A binder for this site on the bacterial Clp protease adapter ClpS faces a mixed chemical problem: an acidic loop with exposed backbone groups lies beside a nonpolar patch edged with basic side chains. Everything said here about structures and binding is computed rather than measured.

Target sequence: MSQNDQQGDVATQKKSKTKAQKPRLFKVIFHNDDYTTMEFVVRALEVIFNKSPAEATQIMLRIHKRGQGVAGVYSREVAETKVHQTKEWARQEGHPLMVTMEPE

Starting 63-residue minibinder: QEEEFSPKELALFEFQLEIERIIEKAMNRYLSKNFSPETAQAIKLATRRGLRRALDKALEAVQ

The predicted pose of the binder on its target:
């Protein structure tokens, strides 16, 4: 009975080690395509990602010139929500915009 | 902070946004009246692509 208490301690230790490290954050990434309007991308960055007009412009130009750009960095759940909202809005307006997320 | 793009590049980008707004409105009014939904979407996609290519050429012109 007492020997199996180590498994609970190991699980607690794993949680403590995870919490002792920096929280995992996720980049939300917009990918350039030839068919999504730049105007839509700027609107999405402003409305969903809370960017100023000037910052949204800079990000859209990076997407255009570099093939992709980071829309923001968030916790996993927030990043997942923003990816979903952006893709849903894009599809409603007929844009094939690709939006992904990855660990920072 | 550090400006990544020149004032001329930013001006062309603002022009692109305005042209997109104008052309999207025109496409929404005219295409559904005259073409099937499939054909209207194909024309929209071609027009959007053309505007992207025009921006690339304009950006080259100001370099």
């Amino acid at each position: 009975m007492s020997q199996n208490d180590q498994q609970g301690d190991v699980a607690t230790q794993k949680k403590s080690k995870t919490k002792a490290q920096k929280p995992r954050l996720f980049k939300v990434i917009f990918h350039n395509d030839d068919y999504t309007t730049m105007e839509f991308v700027v609107r999405a960055l402003e409305v969903i990602f809370n960017k100023s007009p000037a910052e949204a412009t800079q990000i859209m130009l990076r997407i255009h010139k570099r093939g992709q750009g980071v829309a923001g960095v968030y916790s996993r759940e927030v990043a997942e929500t923003k990816v979903h909202q952006t893709k849903e809005w894009a599809r409603q307006e007929g844009h094939p915009l690709m939006v992904t997320m990855e660990p920072e | 902070q550090e400006e990544e793009f020149s004032p001329k590049e930013l001006a062309l980008f603002e022009f692109q946004l305005e042209i997109e707004r104008i052309i999207e409105k025109a496409m929404n009014r005219y295409l559904s009246k005259n073409f099937s939904p499939e054909t209207a979407q194909a024309i929209k996609l071609a027009t959007r692509r053309g505007l992207r290519r025009a921006l690339d050429k304009a950006l080259e012109a100001v370099q």

The binder meets the site with two helices and its N-terminal loop. Each trial makes one swap in the working design, the best so far, and a swap is carried forward only if it improves predicted binding.

The first trial, R52K, changes a second-helix arginine that hydrogen-bonds to the target's Asn32, His64 and the backbone of Asp33 and Thr36. Predicted affinity stands above that of the starting design. Lysine gives up the bonds to Asn32 and His64 but keeps those to the backbone, while binder Arg53 gains a salt bridge to target Asp34. A compact amine may fit among the loop's carbonyls better than a broad guanidinium. R52K joins the working design.

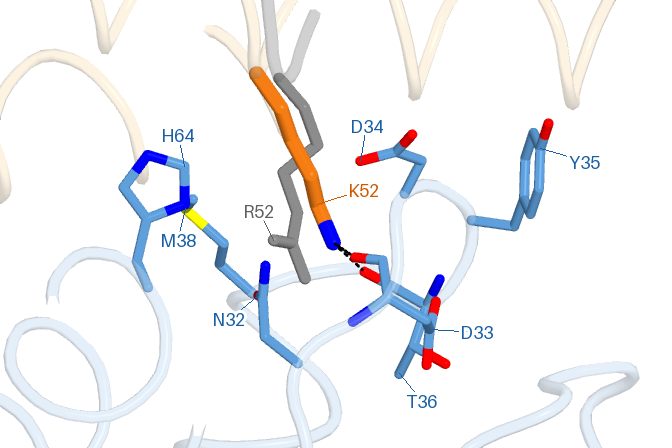
R52K beside target Asp33, Thr36 and His64, with the old side chain gray, the new one orange and target residues blue. These views use one predicted model apiece and draw its polar contacts as dashes; the text counts only contacts that most of the models share.

R49K alters a second-helix arginine that lies against target Asp34 and Tyr35 and forms a salt bridge with Asp34. The computed result is parity with the working design. Lysine touches both residues without the salt bridge, suggesting that this pairing is dispensable.

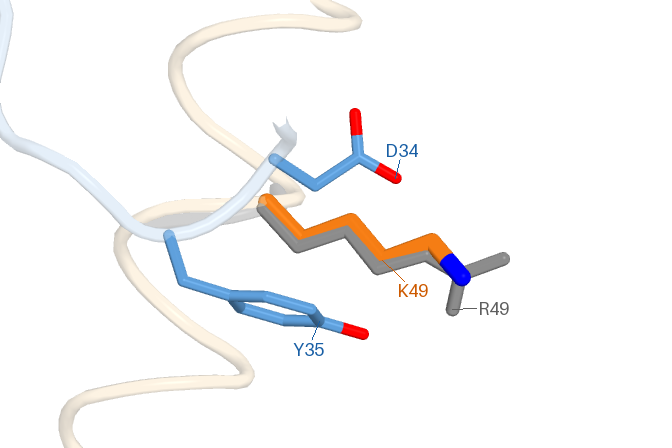
R49K with target Asp34 and Tyr35.

Q16Y replaces a first-helix glutamine that only grazes target Met38. The binder is expected to hold the target much as before. Tyrosine rests against the methionine, but binder Arg49 loses a backbone hydrogen bond to target Asp34, and the effects may cancel.

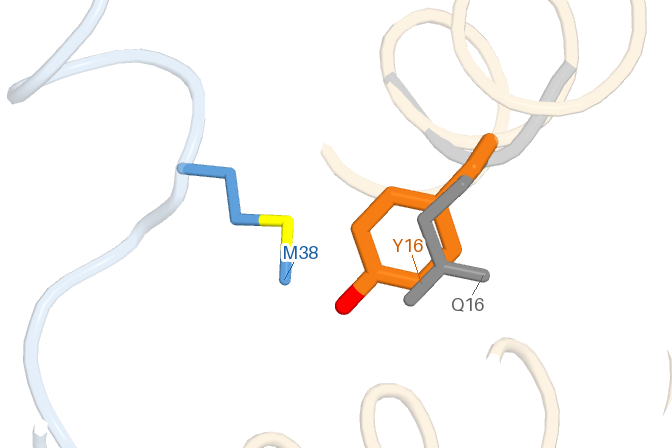
Q16Y beside target Met38.

R48F removes a second-helix arginine that lies along target Tyr35 and Thr37 and hydrogen-bonds to the Tyr35 backbone. Modelled binding drops sharply. Phenylalanine touches only Thr37, and neighbouring binder Arg49 loses its backbone bond. The loop probably needs a long hydrogen-bond donor here, a role the ring cannot fill.

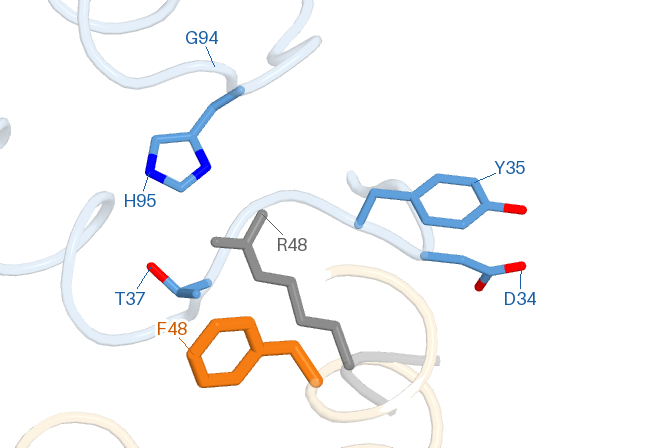
R48F among target Tyr35, Thr37 and Gly94.

K52Y exchanges the lysine that bonds to the backbone of target Asp33 and Thr36. The variant shows greatly reduced predicted binding. Tyrosine leans on target Met38 and His64 but makes neither bond. Arginine and lysine both make them, so a positive donor reaching these carbonyls appears important.

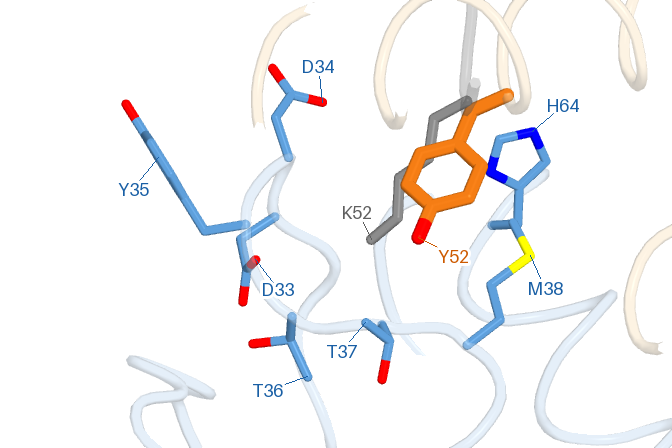
K52Y with target Asp33, Thr36, Met38 and His64.

R21G strips away a first-helix side chain that just brushes target Glu39. Predicted affinity stays level with the working design. Glycine makes no lasting contact, so the arginine seems to contribute little despite the opposite charge nearby.

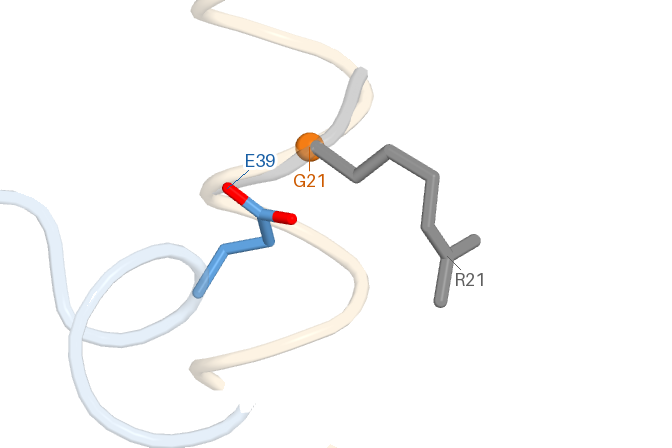
R21G near target Glu39.

E24Q neutralizes a first-helix glutamate that rests against target Thr37. The computed result is a loss relative to the working design. Glutamine scarcely reaches the threonine. The weaker contact may be responsible, or the charge may help position nearby basic side chains of the binder.

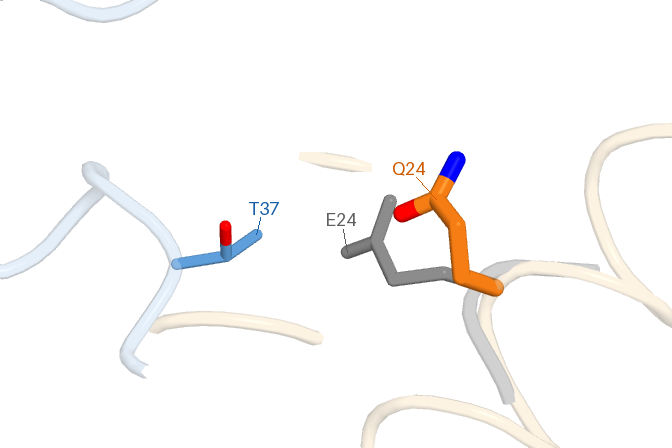
E24Q beside target Thr37.

R21N returns to the arginine at the fringe of target Glu39. In the model, the binder now holds the target less avidly. Asparagine makes no persistent contact, and binder Arg48 shifts its backbone bond from target Tyr35 to Gly94. Since glycine also loses touch with Glu39 and is tolerated, that missing contact does not explain the decline.

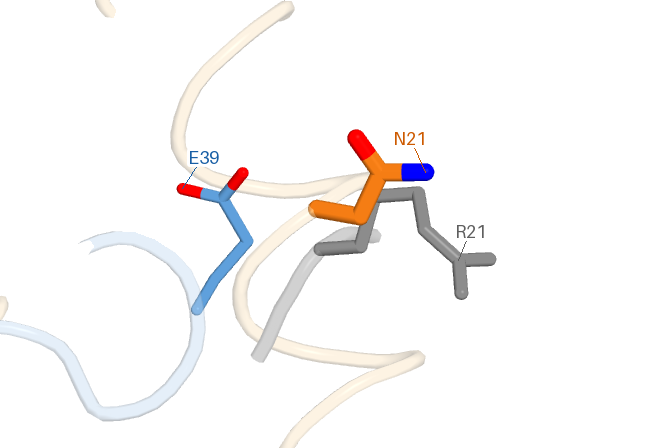
R21N near target Glu39.

E2D shortens a glutamate in the N-terminal loop that stays clear of the target. Modelled binding holds steady. Aspartate is equally detached, as expected for a position that probably faces solvent.

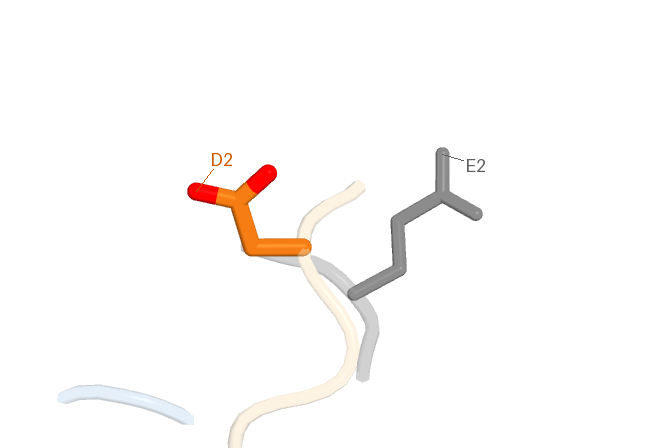
E2D, with no target residue close enough to be drawn.

E4Q removes the charge from a loop glutamate lightly touching target Gln58 and Arg62. The variant shows essentially unchanged predicted binding. Glutamine finds no regular partner, and contacts elsewhere are both gained and lost, suggesting that the basic edge depends little on this acid.

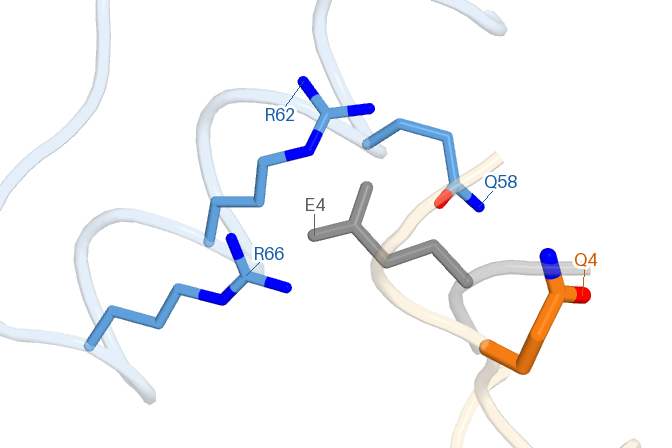
E4Q with target Gln58, Arg62 and Arg66.

F13A trims a first-helix phenylalanine nestled against target Met38, Thr57, Met60 and Leu61. Predicted affinity rises above that of the working design. Alanine retains only Leu61, but binder Leu17 now reaches target Met60 and binder Arg21 settles against target Glu39. The ring may have held the helix away from the surface, so that less bulk allows a better fit. F13A joins R52K in the working design.

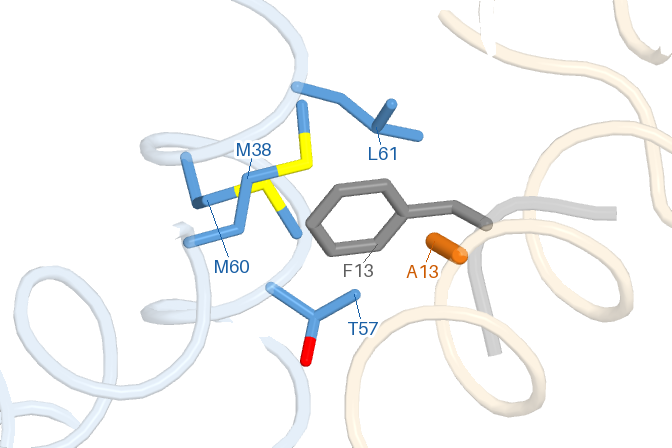
F13A with target Met38, Thr57, Met60 and Leu61.

E20Y replaces a first-helix glutamate that lies against target Thr37 and Met38 and hydrogen-bonds to the backbone of Met38 and Glu39. The computed result is a large loss of binding. Tyrosine touches all three residues but forms neither bond. A target helix begins here, and its exposed amide groups probably favor a carboxylate cap.

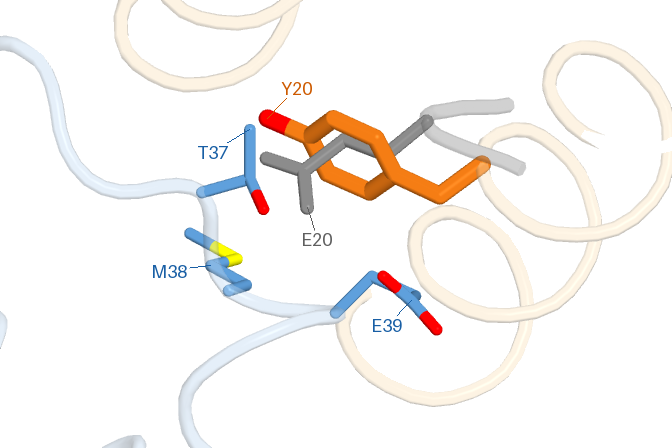
E20Y with target Thr37, Met38 and Glu39.

E20R reverses the charge of that same backbone-bonded glutamate. The binder is predicted to hold the target far less avidly. Arginine touches only target Thr37 and cannot accept hydrogen bonds from amides. Both replacements thus point to the backbone bonds mattering more than any attraction to acidic Glu39.

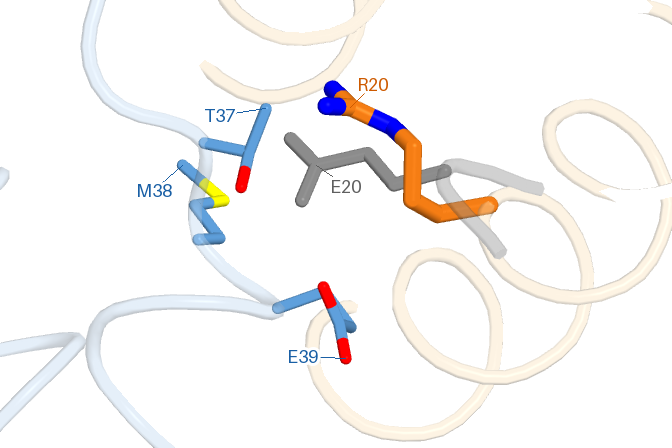
E20R with target Thr37, Met38 and Glu39.

E14Y changes a first-helix glutamate hydrogen-bonded to target Thr57. Modelled binding remains about the same. Tyrosine lies against the threonine instead, so nonpolar contact apparently can stand in for the polar one.

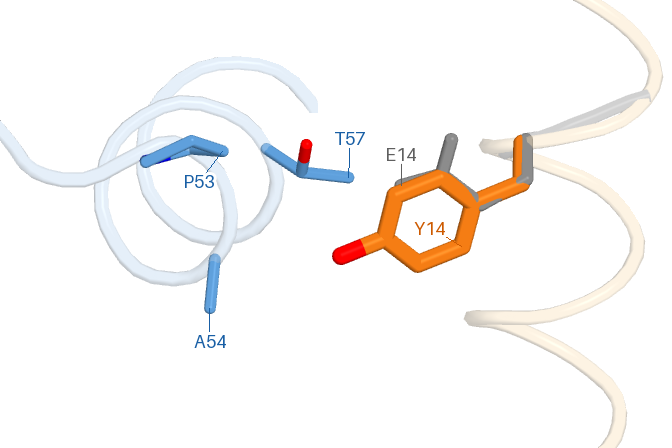
E14Y near target Pro53, Ala54 and Thr57.

D56S shrinks a second-helix aspartate that hydrogen-bonds to target His64. The variant shows no appreciable change in predicted binding. Serine preserves the bond, suggesting that a small polar group suffices without the charge.

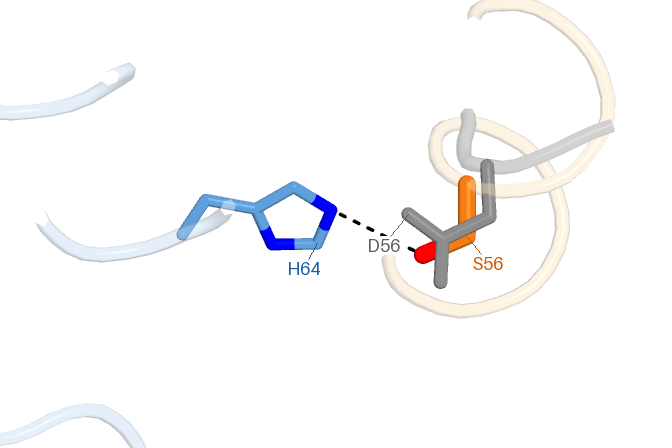
D56S beside target His64.

F5Y adds a hydroxyl to the loop phenylalanine lying across target Gln58, Leu61, Arg62 and Lys65. Predicted affinity stands level with the working design. Tyrosine keeps all but the Gln58 contact and adds no hydrogen bond, so the shared ring probably does the work.

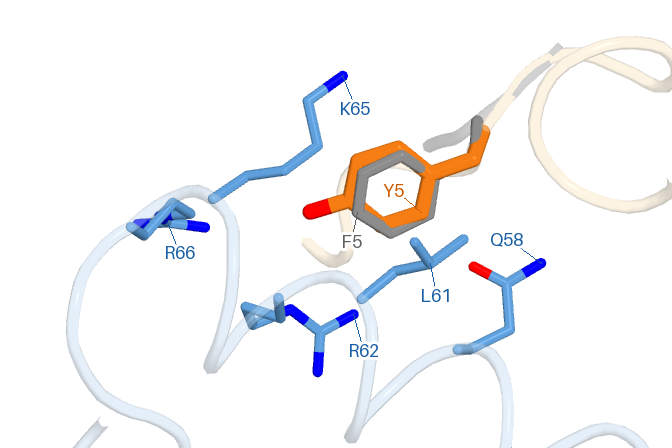
F5Y with target Gln58, Leu61, Arg62 and Lys65.

E3M replaces a loop glutamate that has no stable partner on the target. The computed result is again parity. Methionine finds no partner either, and a nonpolar side chain presumably offers little unless it is buried.

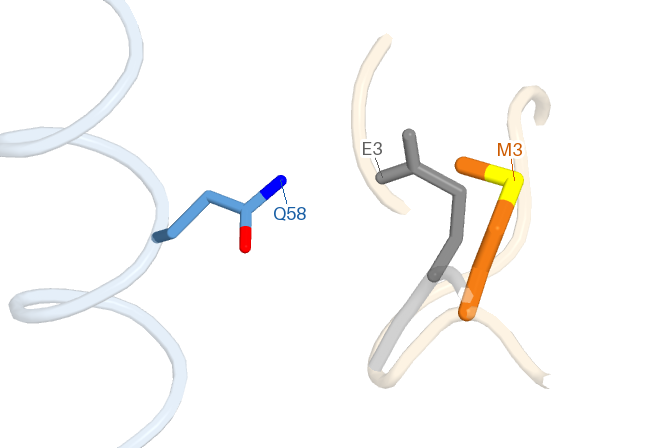
E3M near target Gln58.

R49Q neutralizes the arginine that forms a salt bridge with target Asp34 and touches Tyr35. The binder is expected to hold the target just about as before. Glutamine keeps both contacts and hydrogen-bonds to Asp34. Together with the lysine variant, this suggests that a long polar side chain is enough.

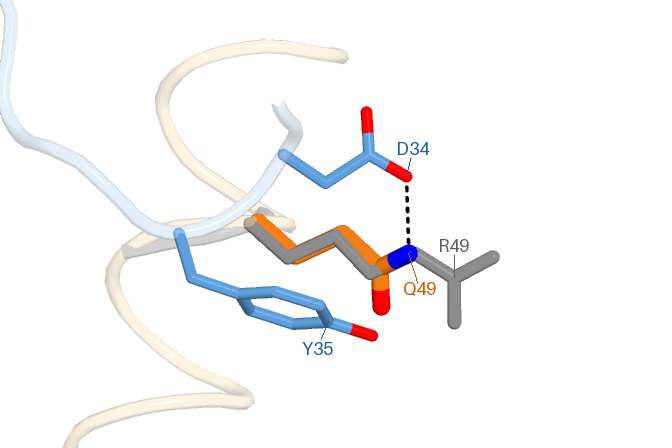
R49Q with target Asp34 and Tyr35.

The best design overall carries R52K+F13A. It is predicted to bind better than the starting design, with a confidently modelled interface.

Final sequence: QEEEFSPKELALAEFQLEIERIIEKAMNRYLSKNFSPETAQAIKLATRRGLKRALDKALEAVQ

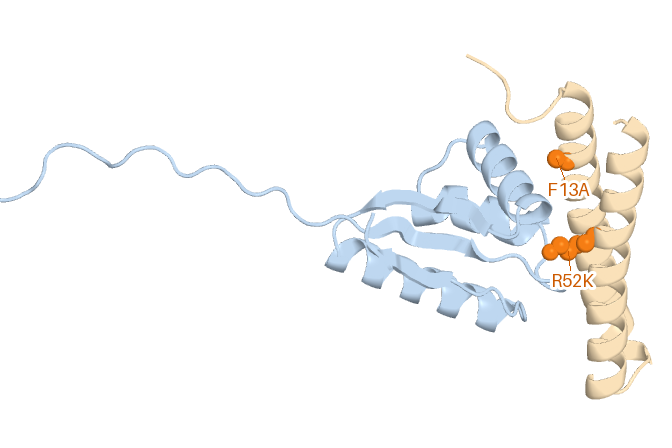
The final complex, with the target pale blue, the binder pale orange and side chains that differ from the start as orange spheres.

The predictions favor a binder that satisfies this target's exposed backbone. Binder position 20 wants a glutamate to accept hydrogen bonds from target Met38 and Glu39. Position 52 wants a positive donor, lysine ahead of arginine, for the carbonyls of target Asp33 and Thr36. Position 48 favors arginine, which lies along target Tyr35 and Thr37 and, in the final model, bonds to the backbone of Glu93 and Gly94. Glutamate is preferred to glutamine at position 24.

Over the nonpolar patch, the models favor a small residue at binder position 13, with Leu17 reaching the target's methionines and either phenylalanine or tyrosine at position 5. Binder positions 2, 3, 4, 14, 16, 49 and 56 tolerate the swaps tried without predicted gain. The choices to avoid are aromatic rings at 20, 48 and 52, arginine at 20 and asparagine at 21.